The target was the sporulation initiation factor Spo0A C-terminal domain-containing protein from an unclassified Ruminococcus.

Target sequence, possibly a single domain: MNMNEIIREVARRYNTTPEKVYAEMQIAIDAALMNKDPEIQKEWAKVPFSGERPAPEDVIIYLADKLNKLRNTVS

Starting antibody Fv, numbered sequentially along each chain: VH: QVQLVQSGAEVKKPGASVKVSCKASGYTFTRYEMHWVRQAPGQGLEWMGEINPLTGLTNYNEKFKSRVTMTRDTSTSTVYMELSSLRSEDTAVYYCARFRFQVGFGLWGQGTTVTVSS VL: DIQMTQSPSSLSASVGDRVTITCRASQGISNFLAWYQQKPGKAPKLLIYSGNKLRTGVPSRFSGSGSGTDFTFTISSLQPEDIATYYCQQSLGQYWTFGQGTKLEIK

Here is the predicted structure of the unmutated complex.
Amino acid sequence: MNMNEIIREVARRYNTTPEKVYAEMQIAIDAALMNKDPEIQKEWAKVPFSGERPAPEDVIIYLADKLNKLRNTVS
Amino acid sequence: QVQLVQSGAEVKKPGASVKVSCKASGYTFTRYEMHWVRQAPGQGLEWMGEINPLTGLTNYNEKFKSRVTMTRDTSTSTVYMELSSLRSEDTAVYYCARFRFQVGFGLWGQGTTVTVSS
Amino acid sequence: DIQMTQSPSSLSASVGDRVTITCRASQGISNFLAWYQQKPGKAPKLLIYSGNKLRTGVPSRFSGSGSGTDFTFTISSLQPEDIATYYCQQSLGQYWTFGQGTKLEIK
């Protein structure tokens, strides 16, 4: 299921719009980027992004890659 | 145009308070941390603290914590820094600066000179 | 708090010289370090971020290196317009600090 399909499904379930869901995801990311725990700062520094700050797509791609590497290491 | 515009110069007596404003324009105000940095004449840069413009939560340098208050108004995209119980050593240029994650302070206000004279 | 110590406090050099300024953190800050240039009467200007990344529009004679505790800022060929005070600044954790500054003079 791609990013757009996930957003549309969440919007459907919570009786809102895909635009509002995406905006709420960005708000949550922006809040998390302001966490001053050094270990959390170092983890966020690993997230690649091309714009002014990590977008929902950047975070999901990063997490998907991290989970895939974790599966390959354990299995 | 992305910019930070600060209020004008202030002259204060010891024991007074000063409130400096910093108006943001050209970007989404709530998405970036706002910090305050001061510089006494002939001295280096001194970090005073920060405010999260979305939540209003603050984080102050311990040196100033008892005397500084940072607030924001999201309807006007403006951050305020108030310093109370002023002393002559508080004479400085006060800057607001926007922090961009993993980059730094790429956007600064023009500075506000505060002079505390006895 | 993490202390940032710059060296030297001041330096004088000729146009065309290679200039090196160092910054040492009192504890590891990974690559959470930036370099700023400040000219008299002006706000600081960000030159280098993440220890070694050049900000867009900054001349390539400026560079940075290092990570952890020891960082270096270099001007490969000093120009007259590079007269300024230079600051390092760390952004790891809750409390942020600037180095004390390095005043760079020509000749």

All structures were modeled, so every binding effect is a prediction rather than a measurement.

## Mutant 1

The first mutant carried heavy R31K/Y32H/E50Y. Heavy R31 had rested against target D30 and the like-charged R53, heavy Y32 against target E52 and R53, and heavy E50 had formed a salt bridge with target K36.

Predicted binding deteriorated sharply. No reliable pose emerged, although removing an acidic partner of target K36 was a plausible cause.

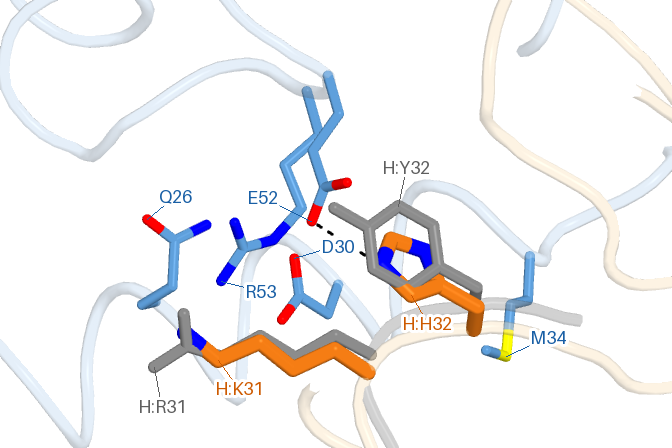
Heavy R31K/Y32H near target D30, E52 and R53, with old side chains gray, new ones orange and target residues blue. Dashes in these pictures mark polar contacts in a single prediction; the text counts only contacts that most of the models share.

## Mutant 2

Heavy Q102I and light W96T replaced a glutamine lying against target A45 and a tryptophan that grazed target K36.

With these edits, affinity was expected to fall. Heavy I102 still met target A45, but light T96 made no lasting contact and heavy R31 lost its packing against target R53. These shifts did not clearly explain the decline.

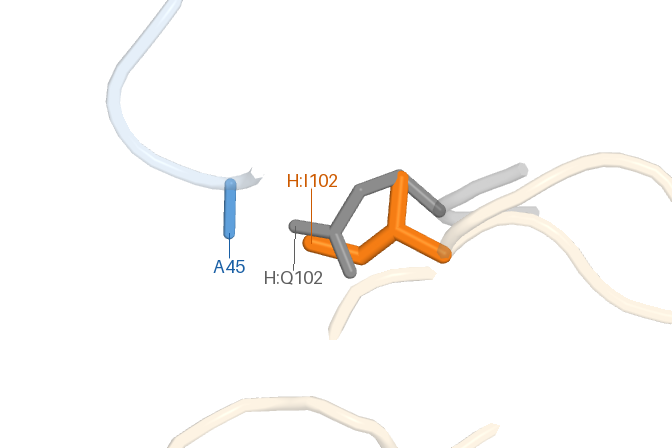
Heavy Q102I beside target A45.

## Mutant 3

In heavy R31N/E33R/F101V/Q102W, R31 had bordered target D30 and R53, and E33 had touched target M34 and paired with K36. Heavy F101 had nestled against target L33, W44 and F49, and heavy Q102 against target A45.

This variant lost much of its predicted affinity and could not be placed with confidence. Reversing the charge beside target K36 and shrinking the ring on the hydrophobic patch were both possible causes.

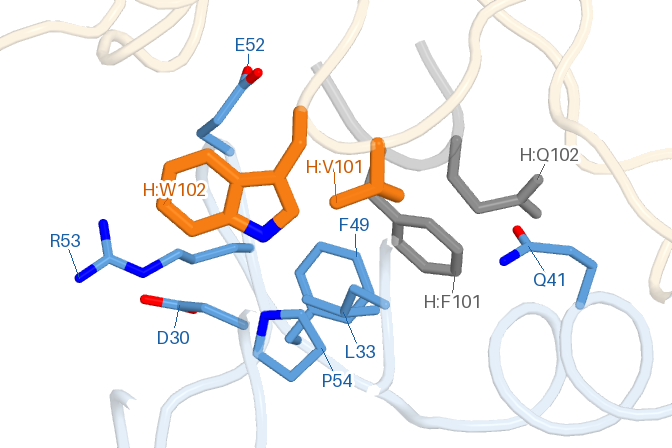
Heavy F101V/Q102W with target L33, Q41 and F49.

## Mutant 4

Heavy R31S/R98T accompanied light F32W/G93S. Heavy R31 had adjoined target D30 and R53, while heavy R98 only brushed target E52. Light F32 had covered target Q41, K42 and A45, and light G93 had made a backbone hydrogen bond to target Q41.

The binder showed a large computed loss relative to the starting design, still the current lead. Its pose was uncertain, but the two bulkier light-chain residues may have crowded the target helix around Q41.

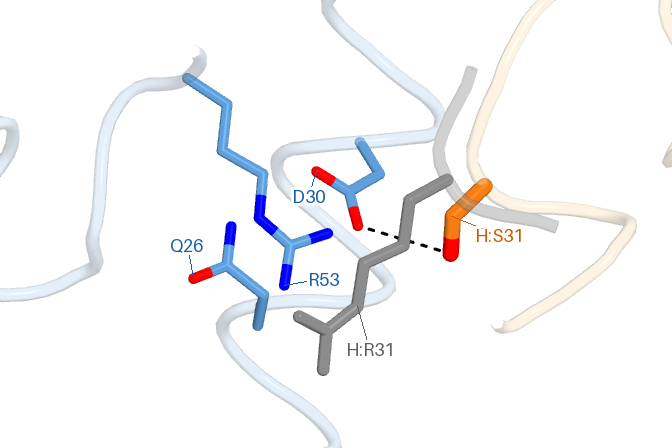
Heavy R31S near target Q26, D30 and R53.

## Mutant 5

Heavy E33Q/R100D was combined with light S91V/W96L. Heavy E33 had engaged target M34 and K36, and heavy R100 had formed a salt bridge with target E52 and hydrogen bonds to the G51 and E52 backbone. The light S91 backbone had bonded to target Q41, and light W96 had skimmed target K36.

Modeled binding deteriorated greatly, leaving no dependable pose. Neutralizing a partner of target K36 while placing an acid near target E52 probably made the charges a poorer match.

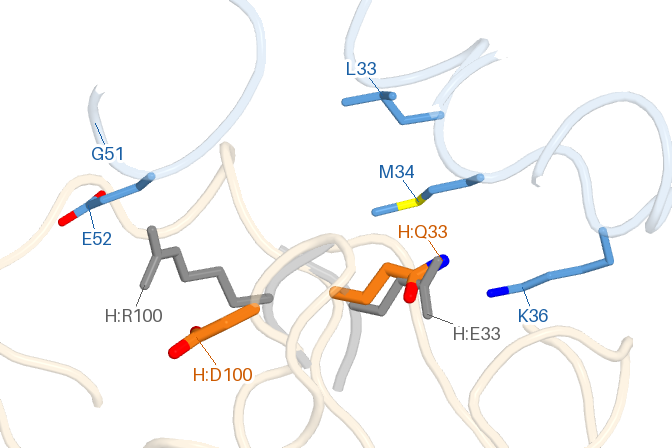
Heavy E33Q/R100D with target M34, K36, G51 and E52.

## Mutant 6

This mutant joined heavy R31S/N52I/V103I to light S30D. Heavy R31 had lain by target D30 and R53, and heavy N52 on target M34. Heavy V103 had no persistent contact, and light S30 scarcely reached target K42.

Affinity was predicted to rise, and the mutant became the current lead. Heavy S31 hydrogen-bonded to target D30, heavy I52 met target M34, heavy I103 reached target E52, and light D30 settled against target K42. Relief of repulsion from target R53, a nonpolar partner for the methionine and an acid beside the lysine could each have helped. Heavy R31S had also appeared in mutant 4, so that loss more likely arose from its companions.

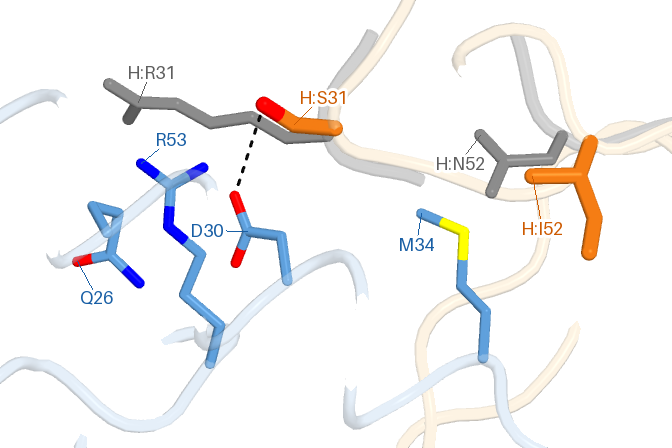
Heavy R31S/N52I with target D30, M34 and R53.

## Mutant 7

Heavy R100I was tested with light D30T/L92Y. In the current lead, heavy R100 had paired with target D30, bonded to the E52 backbone and lain against E52 and R53. Light D30 had touched target K42, and light L92 target P38, Q41 and K42.

The variant lost considerable predicted affinity and had no credible pose. A bulky tyrosine or a branched isoleucine may have fitted poorly, and the acid beside target K42 was also gone.

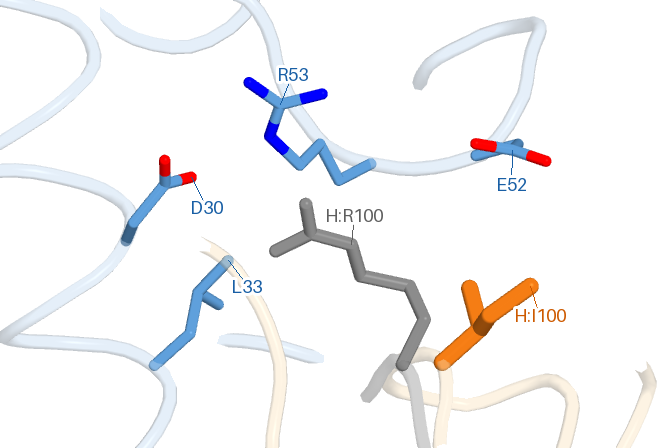
Heavy R100I near target D30, E52 and R53.

## Mutant 8

Heavy Y32F and light Q94Y altered a tyrosine now only loosely touching target M34, E52 and R53, and a glutamine resting on target K36.

The binder showed a computed gain over the current lead and replaced it. Heavy F32 packed against target E52 and R53, light Y94 spanned target K36 and D37, and heavy S31 added a hydrogen bond to target R53. Both rings probably offered broad surfaces to the aliphatic parts of charged side chains, though neither edit was tested alone.

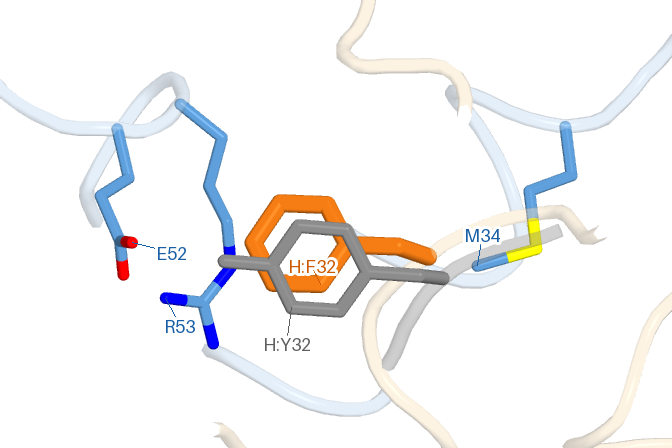
Heavy Y32F with target M34, E52 and R53.

## Mutant 9

Light S91N/L92F changed a serine whose backbone bonded to target Q41 and a leucine set against target P38, Q41 and K42.

Predicted binding deteriorated. Light N91 made no stable contact, light F92 kept target P38 and K42 but lost Q41, and light W96 left target K36. The larger side chains may have eased this loop away from the helix.

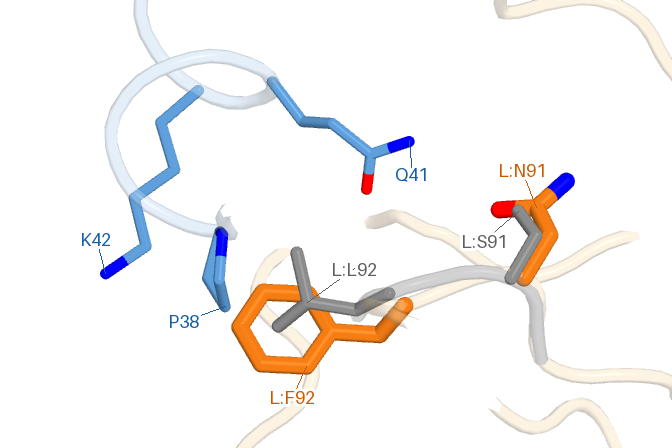
Light S91N/L92F with target P38, Q41 and K42.

## Mutant 10

In light D30E/F32T, the aspartate had contacted target K42, and the phenylalanine target Q41, K42 and A45.

Affinity was expected to fall steeply. Light E30 still reached target K42, but light T32 held no contact, and neighboring light-chain residues lost contacts with target D37, P38 and Q41. Removal of the ring, which seemed to support this side of the interface, was the likelier cause.

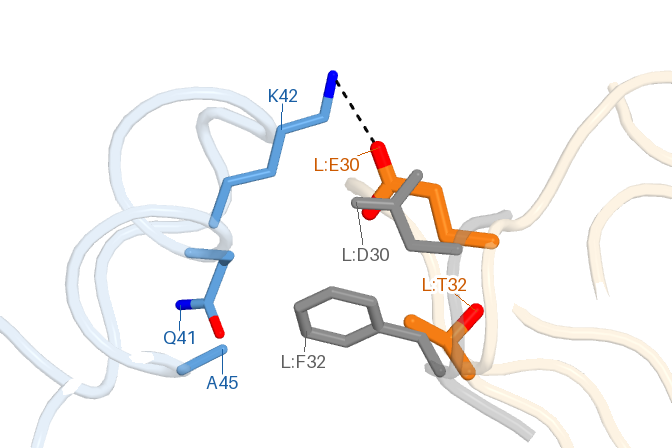
Light D30E/F32T with target Q41, K42 and A45.

## Mutant 11

Heavy S31D and light G93Y replaced a serine hydrogen-bonded to target D30 and R53 and a glycine bonded through its backbone to target Q41.

This variant lost predicted affinity. Heavy D31 gained a salt bridge with target R53 but sat close to the like-charged target D30. Light Y93 touched target P38, while light positions 91 and 93 lost their bonds to target Q41 and heavy E50 its bridge to target K36. The new charge pair apparently could not offset these costs.

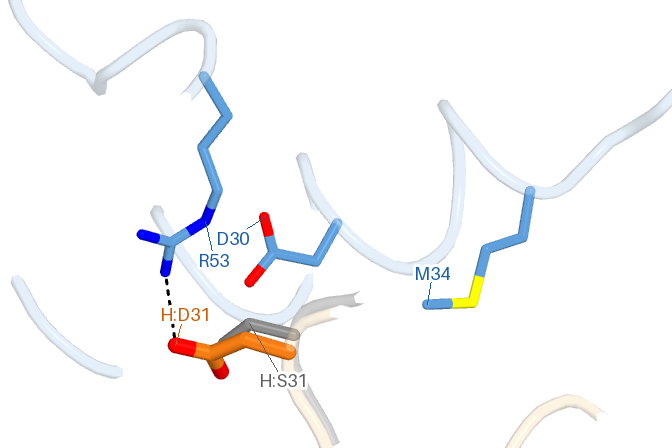
Heavy S31D with target D30, M34 and R53.

## Mutant 12

Heavy S31T/E33R was paired with light D30E. Heavy S31 had bonded to target D30 and R53, heavy E33 had engaged target M34 and K36, and light D30 had met target K42.

The binder showed a large computed loss against the current lead, with no trustworthy pose. Since the other edits were conservative, suspicion fell on heavy E33R, which would face target K36 with a like charge.

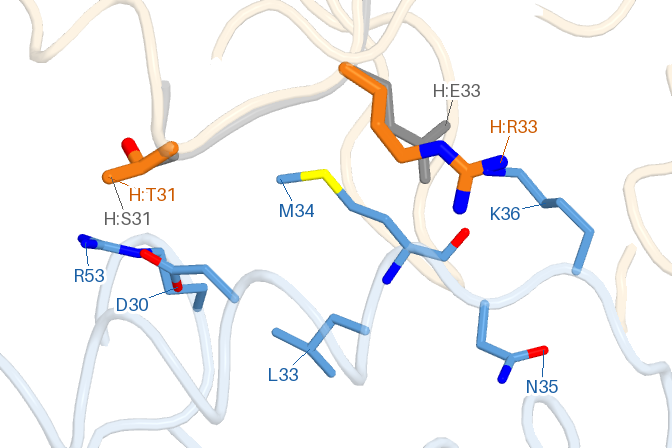
Heavy S31T/E33R laid onto the earlier design's pose, near target D30, M34, K36 and R53.

## Mutant 13

Heavy L57D/R100A was combined with light W96I. Heavy L57 had no regular contact, heavy R100 by now only bonded to the target E52 backbone, and light W96 lay against target K36.

Predicted binding improved, making this the current lead. Heavy A100 just grazed target E52, and neither heavy D57 nor light I96 held a contact. However, heavy I103 now packed on target F49 and E52, and heavy F101 on target Q41, although the hydrogen bonds from heavy S31 to target R53 and light S91 to target Q41 disappeared. A small, neutral alanine may have let the heavy-chain loop settle where aspartate and isoleucine had not, but its contribution was not isolated.

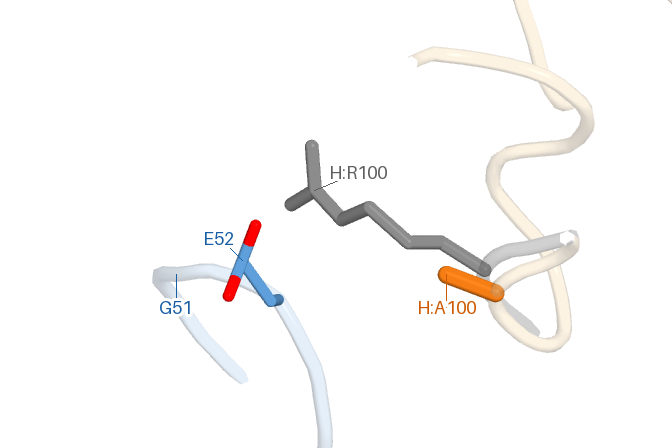
Heavy R100A beside target G51 and E52.

## Mutant 14

Heavy R98Y/I103L accompanied light D30R. Heavy R98 had formed a salt bridge with target E52, heavy I103 had rested on target F49 and E52, and light D30 on target K42.

Affinity was predicted to fall markedly, and no convincing pose was found. Losing the salt bridge and setting an arginine beside target K42 were both plausible penalties.

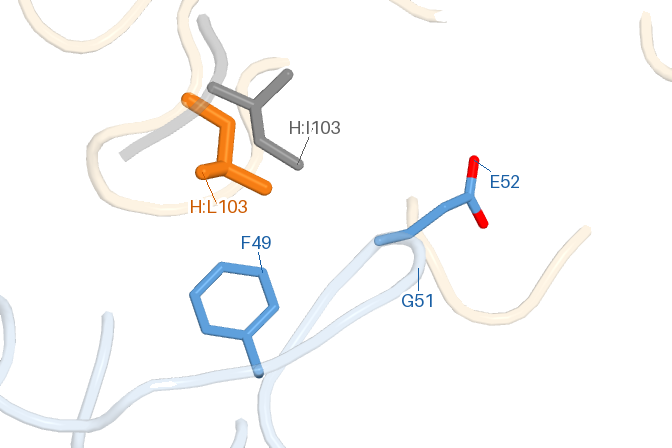
Heavy I103L laid onto the earlier design's pose, near target F49, G51 and E52.

## Mutant 15

In heavy F32L/E33K, the phenylalanine had packed on target E52 and R53, while the glutamate touched target M34 and paired with K36.

The variant lost modeled affinity. Heavy L32 only brushed target M34 and R53. Heavy K33 packed on target M34 and bonded to its backbone, but neither it nor heavy E50 bridged to target K36, and heavy S31 lost its bond to target D30. Charge reversal and the missing ring probably both contributed.

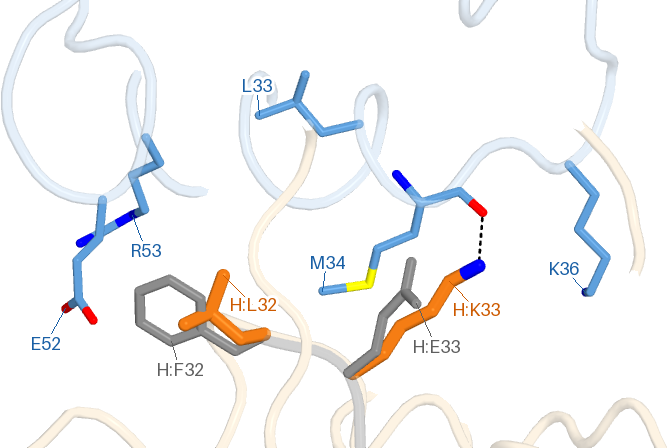
Heavy F32L/E33K with target M34, K36, E52 and R53.

## The resulting design

Mutant 13 was the best overall, with a confidently modeled interface and far better predicted binding than the start. It carried heavy R31S/Y32F/N52I/L57D/R100A/V103I and light S30D/Q94Y/W96I.

Final sequence: VH: QVQLVQSGAEVKKPGASVKVSCKASGYTFTSFEMHWVRQAPGQGLEWMGEIIPLTGDTNYNEKFKSRVTMTRDTSTSTVYMELSSLRSEDTAVYYCARFAFQIGFGLWGQGTTVTVSS VL: DIQMTQSPSSLSASVGDRVTITCRASQGIDNFLAWYQQKPGKAPKLLIYSGNKLRTGVPSRFSGSGSGTDFTFTISSLQPEDIATYYCQQSLGYYITFGQGTKLEIK

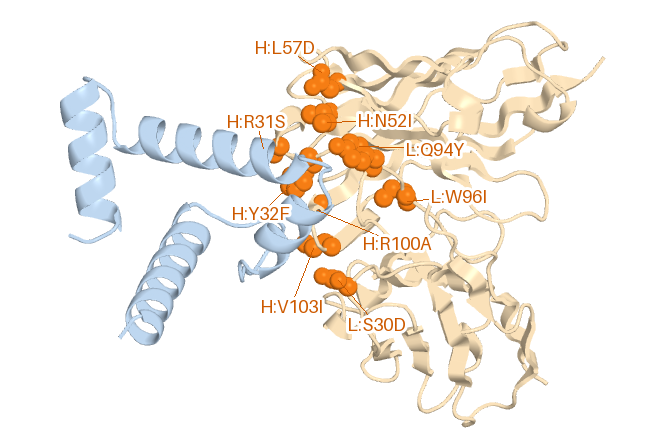
The final complex, with the target pale blue, the binder pale orange and side chains differing from the start as orange spheres.

Although edits were always tested in groups, the predictions favored a consistent charge pattern: glutamates at heavy 33 and 50 for target K36, arginine at heavy 98 for target E52, and aspartate at light 30 for target K42. A small, neutral serine at heavy 31 suited the oppositely charged target D30 and R53, and alanine was accepted at heavy 100.

They also favored aromatic rings at heavy 101 on target L33 and W44, heavy 32 on target E52 and R53, light 32 on target Q41, K42 and A45, and light 94 on target K36. Isoleucines at heavy 52 and 103 suited target M34 and F49, respectively. The changes to avoid, on these predictions, were positive charges facing target K36 or K42, loss of the phenylalanine rings, and added bulk at light S91, L92 and G93 beside target Q41.